Mutating a minibinder against the ribonuclease P protein component

The target is the ribonuclease P protein component from Bacteroidales.

Target sequence: MNHPNSFAKAEHLCGDKRITKLFTRGDAFIAYPLRVVYLIESRNDVAAASIMVSVPKKRFKRAVKRNRLKRLMRESYRLNKQELIEALDDKQLQIHVAFNYVSDDVLDFEAVEKKMKIALERLKEKVINKDAVSLAVTPEAPNL

Starting binder sequence: DELIRKVRYYARKFLKLADPSESIDELFRRFVLYFEFEQEDPYSEEEKKEFYKAFVEVAEEMAQ

The two are predicted to dock like this:
Amino acid sequence: MNHPNSFAKAEHLCGDKRITKLFTRGDAFIAYPLRVVYLIESRNDVAAASIMVSVPKKRFKRAVKRNRLKRLMRESYRLNKQELIEALDDKQLQIHVAFNYVSDDVLDFEAVEKKMKIALERLKEKVINKDAVSLAVTPEAPNL
Amino acid sequence: DELIRKVRYYARKFLKLADPSESIDELFRRFVLYFEFEQEDPYSEEEKKEFYKAFVEVAEEMAQ
Repeated sequence: MNHPNSFAKAEHLCGDKRITKLFTRGDAFIAYPLRVVYLIESRNDVAAASIMVSVPKKRFKRAVKRNRLKRLMRESYRLNKQELIEALDDKQLQIHVAFNYVSDDVLDFEAVEKKMKIALERLKEKVINKDAVSLAVTPEAPNL
Repeated sequence: DELIRKVRYYARKFLKLADPSESIDELFRRFVLYFEFEQEDPYSEEEKKEFYKAFVEVAEEMAQ
């Protein structure tokens, strides 16, 4: 049984084409210390949302600190994703998201979670306002 | 030199899927987000000036 706050493998964004498309076609905003890049598409996957996180190696040379920050970002997402998932399911949409940590400071969980909630609320607003008509015209044919 | 070769490689991958109606400057802004995310590192403004030169060259090569 999936726990409501689970974070299954399908919810982790991977794949070179999916990542490249996220940045070429997606939009971005900042909810400091998070930079958020997102792309909303017609639903064709089991997971409504797939996310990835990044922490810069030059600013955080110790892998322990980087991995801790990545865990804080994933945990804050996992605990607060439900309303976004519900909006995606209601509209039969999916979202790919990249979260990038842009602060020089190691913030604690409470500070990261506060800003993750703001980011997720903004993503939910984007989903609610998405025009479903434009998505219905997009076949999977290669676009060169 | 090796960094610029990476920039050219990722620029080709990026530009194949990019929206051709966007300006080269907007495409480069998106590309920098993409590249810094892939490399897991930020780059200086001086480095980004060199990236821009390489990015434009790739775009021109692909447009011919």

All structures and binding changes described here are computational predictions, with no measurement to confirm them.

1. The first variant is Glu40Trp. The binder's Glu40 sits in a loop, where it lies against the target's Lys57, shares a backbone hydrogen bond with it, and forms salt bridges with Lys57 and Lys70. By the score, the variant is inferior to the starting design, which remains the current lead. Tryptophan keeps the packing and the backbone bond but cannot make salt bridges, suggesting that negative charge matters beside these lysines.

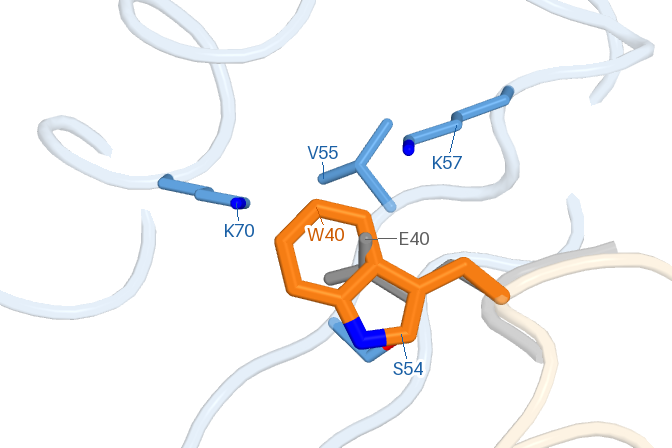
Glu40Trp near target Ser54, Val55, Lys57 and Lys70, with the old side chain gray, the new one orange and target residues blue. Throughout, dashed lines are the polar contacts of just the one model drawn; the text goes by what most predictions agree on, which may be fewer bonds.

2. Asp19Met + Leu33His changes a loop aspartate that grazes target Arg25 and a helix 2 leucine that rests on target Phe23 and Arg35. The pair proves inferior by the score. Met19 now packs against Arg25, and His33 keeps leucine's partners. A polar ring may suit Phe23 less well than a hydrophobic side chain does, though either mutation could be responsible.

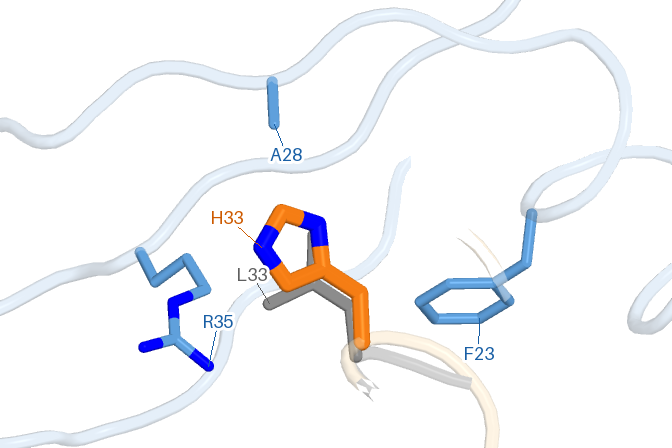
Leu33His beside target Phe23, Ala28 and Arg35.

3. Next comes Leu17Ile + Phe37Val. Leu17, in helix 1, touches target Thr20 and hydrogen-bonds through its backbone to Arg25, while Phe37, in helix 2, lies among target Phe23, Met52, Ser54, Ala98 and Asn100. The score rates this variant inferior. Ile17 adds contacts with target Lys21 and Thr24, but Val37 reaches only Phe23 and Asn100. Valine is probably too small to cover this largely hydrophobic patch.

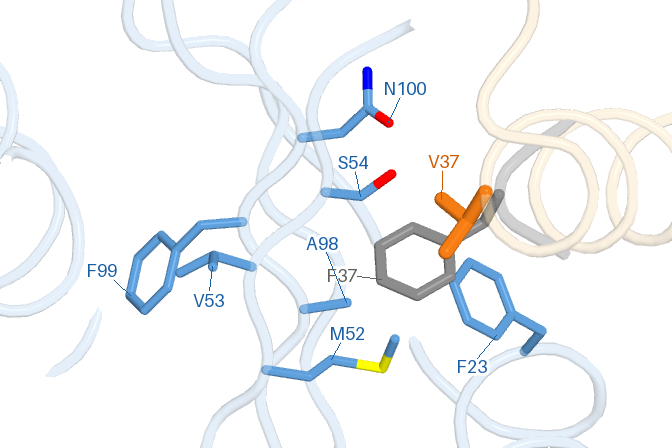
Phe37Val among target Phe23, Met52, Ser54, Ala98 and Asn100.

4. Leu17Met + Arg30Lys replaces the same leucine on target Thr20, along with a helix 2 arginine that hydrogen-bonds to the backbone of target Gly26. This variant is superior by the score and becomes the current lead. Met17 keeps the backbone bond to target Arg25 and stretches across target Lys17, Thr20 and Lys21, whereas Lys30 only brushes Phe23, Thr24 and Gly26. Methionine's flexible reach is a plausible cause, but the mutations are not tested separately.

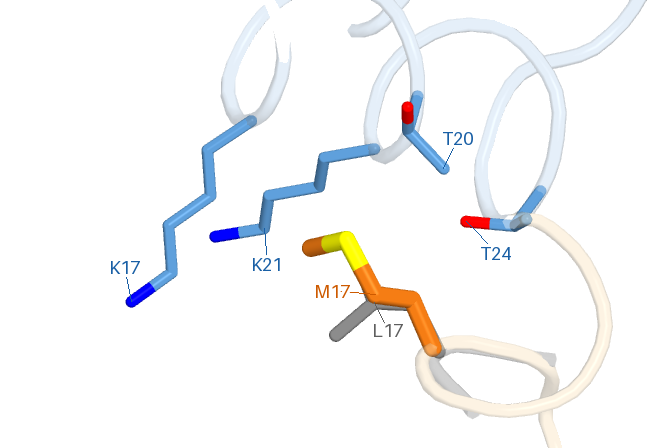
Leu17Met with target Lys17, Thr20, Lys21 and Thr24.

5. Glu40His + Asp41Val alters neighboring loop acids. Glu40 pairs with target Lys57 and Lys70, and Asp41 lies against target Lys57 and Lys58, hydrogen-bonding to their backbones. The result is far inferior by the score. His40 gains a hydrogen bond to target Ser54 but loses the salt bridges, and Val41 retains only packing against Lys58. Removing both charges and the aspartate's hydrogen bonds likely leaves the loop poorly matched to this basic surface.

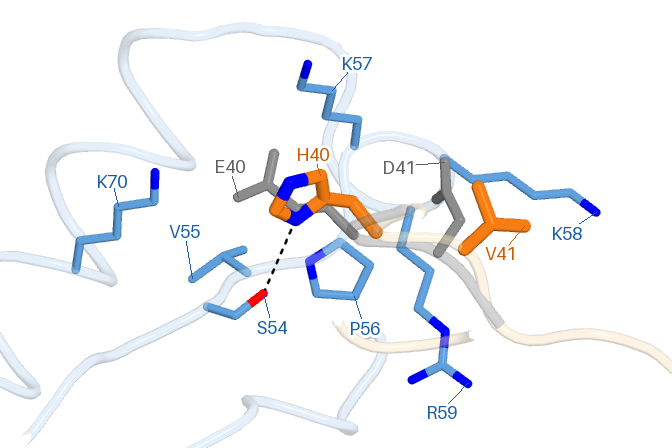
Glu40His + Asp41Val near target Ser54, Lys57, Lys58 and Lys70.

6. Lys30Tyr + Phe37Trp falls within helix 2. Lys30 skims target Phe23, Thr24 and Gly26, while Phe37 nestles against target Phe23, Met52, Val53, Ser54 and Ala98. By the score, the variant is far inferior to the current lead. The binder cannot be placed reliably on the target, so there are no new contacts to interpret. Crowding by the larger rings is only a guess.

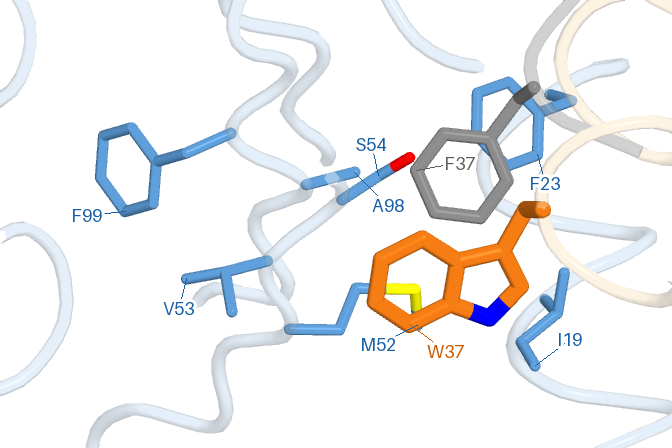
Phe37Trp with target Phe23, Met52, Val53, Ser54 and Ala98.

7. In Met17Tyr + Asp19Gln, the outgoing methionine spans target Lys17, Thr20 and Lys21 and bonds through its backbone to Arg25, which the aspartate just reaches. This combination comes out inferior by the score. Tyr17 trades Lys21 for target Thr24 and loses the backbone bond, while Gln19 stays at the margin. The rigid ring may shift this end of helix 1.

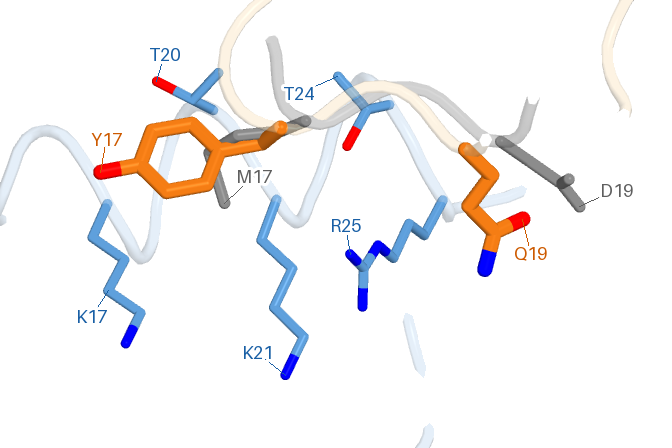
Met17Tyr + Asp19Gln beside target Lys17, Thr20, Lys21, Thr24 and Arg25.

8. Met17Gln + Lys30Leu exchanges the methionine lying across target Lys17, Thr20 and Lys21 and the lysine at the edge of target Phe23, Thr24 and Gly26. The score marks it as far inferior. No dependable model of the complex emerges, so contacts cannot explain the result. Glutamine's polar tip may be a poor substitute for methionine, but Leu30 could also be the cause.

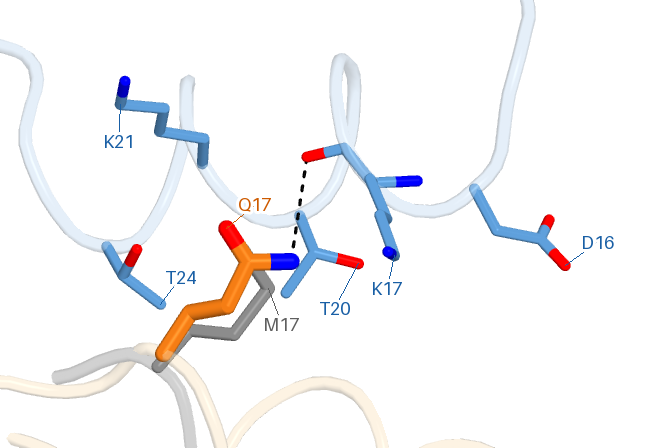
Met17Gln near target Asp16, Lys17, Thr20, Lys21 and Thr24.

9. Glu36Gly + Glu40Arg changes two salt-bridging residues: Glu36 in helix 2 pairs with target Arg35, and Glu40 with target Lys57 and Lys70. The variant is inferior by the score. Gly36 makes no lasting contact, and Arg40 lies against target Lys58, bringing like charges together. Lost charge pairing and new repulsion probably contribute, and glycine may also loosen the helix.

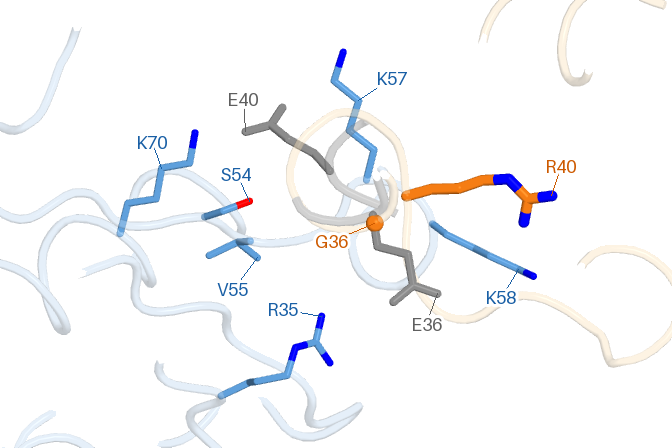
Glu36Gly + Glu40Arg with target Arg35, Lys57, Lys58 and Lys70.

10. Glu38Met replaces a helix 2 residue in faint contact with target Ile19. Superior by the score, this variant becomes the current lead. Met38 also scarcely meets Ile19, and the binder's Glu40 loses its salt bridge with target Lys57, so the contacts do not explain the gain. An uncharged side chain may simply be easier to accommodate near isoleucine.

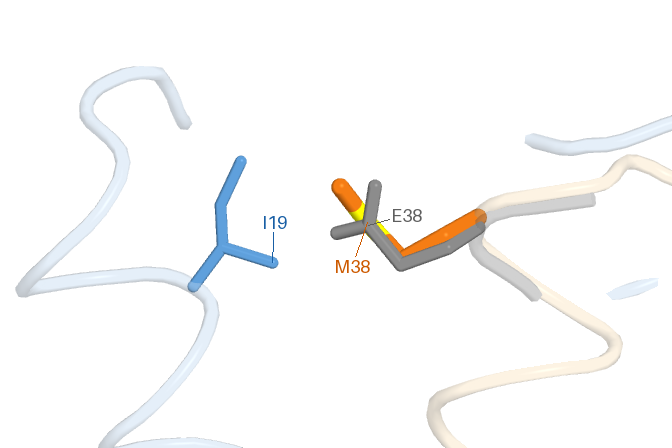
Glu38Met beside target Ile19.

11. Asp41Gln + Pro42Trp returns to the loop, where Asp41 hydrogen-bonds to the backbones of target Lys57 and Lys58, and the backbone of Pro42 bonds to Lys58. The score is about level, and the current lead stays. Gln41 only grazes target Pro56 and Lys58, Trp42 settles on target Pro56 and Val102, and the binder's Lys30 loses a hydrogen bond to the backbone of target Thr24. New hydrophobic packing may offset the lost polar contacts.

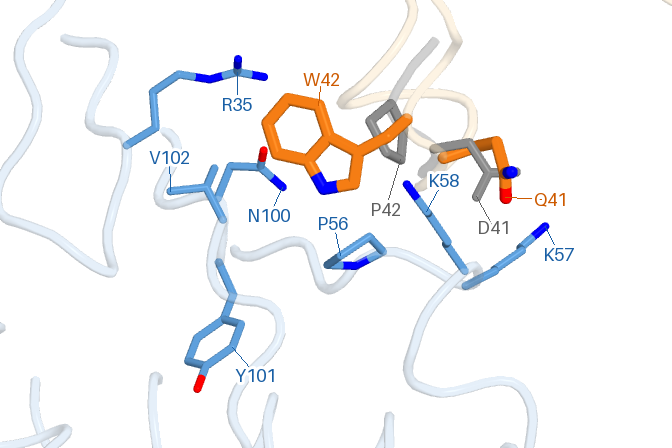
Asp41Gln + Pro42Trp near target Pro56, Lys57, Lys58 and Val102.

12. Tyr34Leu + Phe37Trp mutates two aromatic residues of helix 2. Tyr34 hydrogen-bonds to target Thr20 and rests on Thr20 and Phe23, while Phe37 covers the patch around target Met52 and Ala98. By the score, the pair is inferior. Leu34 keeps the packing without the hydrogen bond, and Trp37 adds target Phe99. Among other shifts, the binder's Phe14 leaves target Phe23, and its Glu40 switches salt bridges from Lys70 to Lys57. The missing hydroxyl, or displacement by the larger ring, may outweigh the added contact.

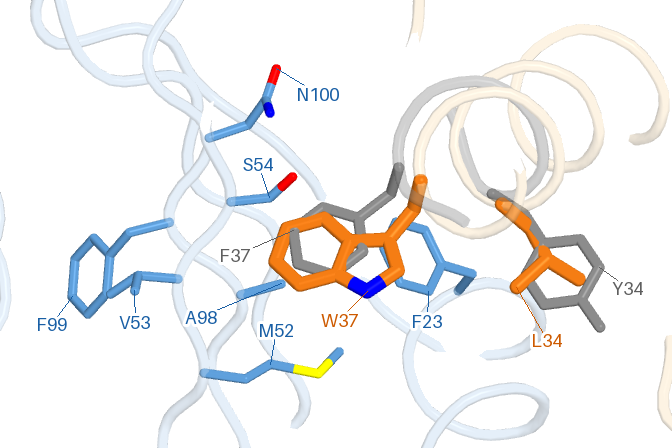
Tyr34Leu + Phe37Trp among target Phe23, Met52, Ala98, Phe99 and Asn100.

13. Phe14Met + Glu47Asp involves a helix 1 phenylalanine set against target Phe23 and Thr24 and a helix 3 glutamate that just reaches target Lys58. The score is essentially unchanged, and neither mutation is kept. Met14 holds the same partners, Asp47 has no stable contact, and the binder's Met17 gains packing against target Lys17 and Thr24. Position 14 appears to tolerate a hydrophobic side chain without a ring.

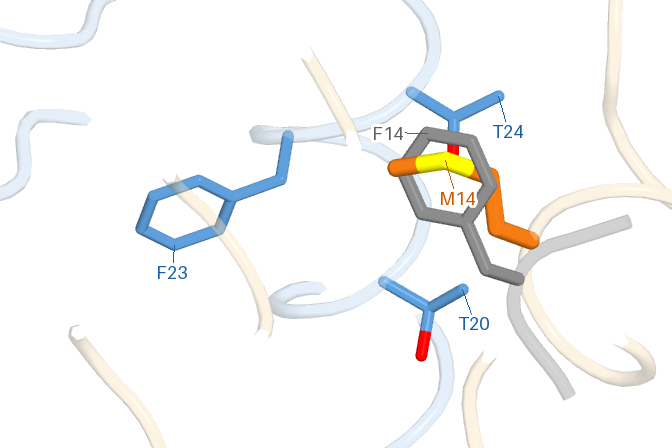
Phe14Met with target Thr20, Phe23 and Thr24.

14. Ala18Ile + Glu47Asp changes a loop alanine lightly touching target Thr24 and Arg25, and again shortens the glutamate near target Lys58. This variant ranks inferior by the score. Ile18 presses on Thr24, and Asp47 again lacks a steady partner. Since Glu47Asp also appears in the preceding, neutral variant, suspicion falls on isoleucine, whose branched side chain may strain the loop.

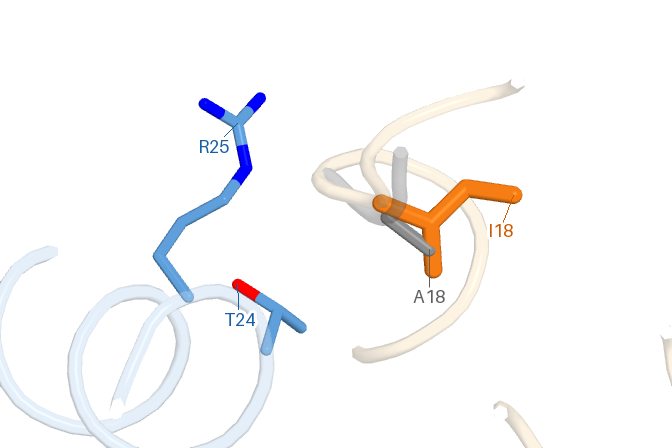
Ala18Ile beside target Thr24 and Arg25.

15. Glu22Leu + Pro42Asp alters two loop residues: Glu22 has no consistent target contact, and Pro42 hydrogen-bonds through its backbone to target Lys58. The score finds the variant superior, making it the current lead. Asp42 keeps that bond, packs against target Pro56 and forms a salt bridge with Arg59, while Leu22 stays unengaged. Elsewhere in the binder, Glu47 gains a salt bridge with target Lys58, Lys30 moves its hydrogen bond from target Thr24 to Gly26, and Glu40 and Asp41 give up some contact with target Lys57. Better charge pairing is the likeliest explanation, although Pro42Asp is not tested alone.

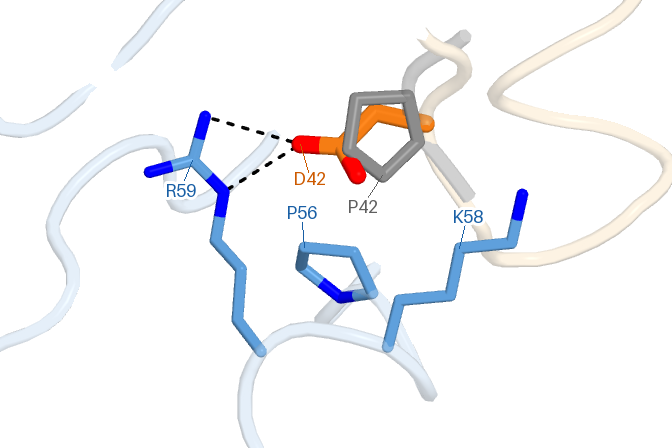
Pro42Asp with target Pro56, Lys58 and Arg59.

16. Lys13Tyr replaces a helix 1 lysine that forms a salt bridge with target Asp16. The variant is inferior to the current lead by the score. Tyr13 leans on target Thr20 instead, and the binder's Ala18 loses its backbone hydrogen bond to target Arg25. The new packing apparently does not repay these polar losses.

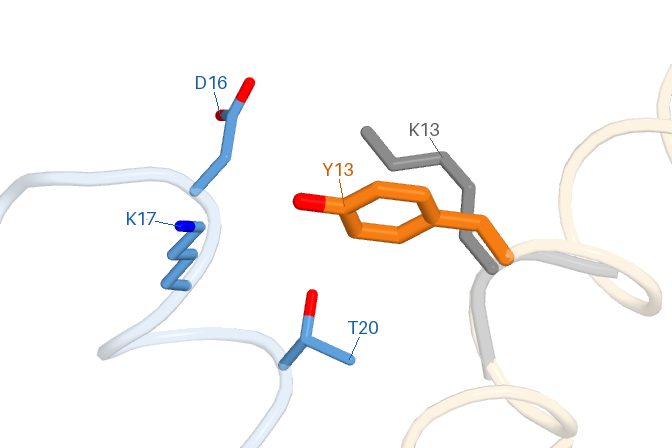
Lys13Tyr near target Asp16, Lys17 and Thr20.

The best design overall is variant 15, carrying Leu17Met + Glu22Leu + Arg30Lys + Glu38Met + Pro42Asp. It is far superior to the starting design by the score, and its interface is predicted with confidence.

Final binder sequence: DELIRKVRYYARKFLKMADPSLSIDELFRKFVLYFEFMQEDDYSEEEKKEFYKAFVEVAEEMAQ

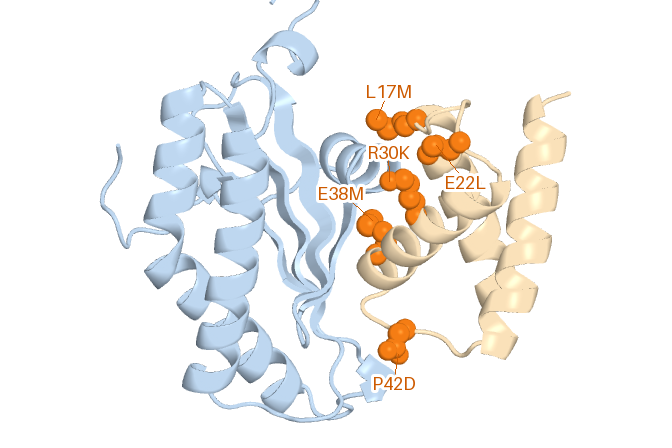
The whole final complex, with the target pale blue, the binder pale orange and the side chains that differ from the start as orange spheres.

Against this target, the predictions favor a hydrophobic center flanked by complementary charges. The binder's Phe14, Leu33, Tyr34 and Phe37 gather around target Phe23, with Phe37 extending to the Met52 and Ala98 patch and Tyr34 hydrogen-bonding to target Thr20. Methionine appears acceptable at binder position 14, is preferred over glutamate at 38, and is the best-supported choice at 17, where it lies along target Thr20 and Lys21.

The target's basic surface, Lys57 to Arg59 together with Lys70, is predicted to suit acids at binder positions 40, 41, 42 and 47, although tryptophan packing at 42 may compensate for losing Asp41. The favored design also pairs binder Lys13 with target Asp16, and binder Glu36 with target Arg35.

The predictions argue against removing the charge at binder position 13 or 40. With less certainty, because these mutations come in pairs, they also disfavor valine or tryptophan at 37, histidine at 33, leucine at 34, tyrosine or glutamine at 17, isoleucine at 18, and tyrosine or leucine at 30.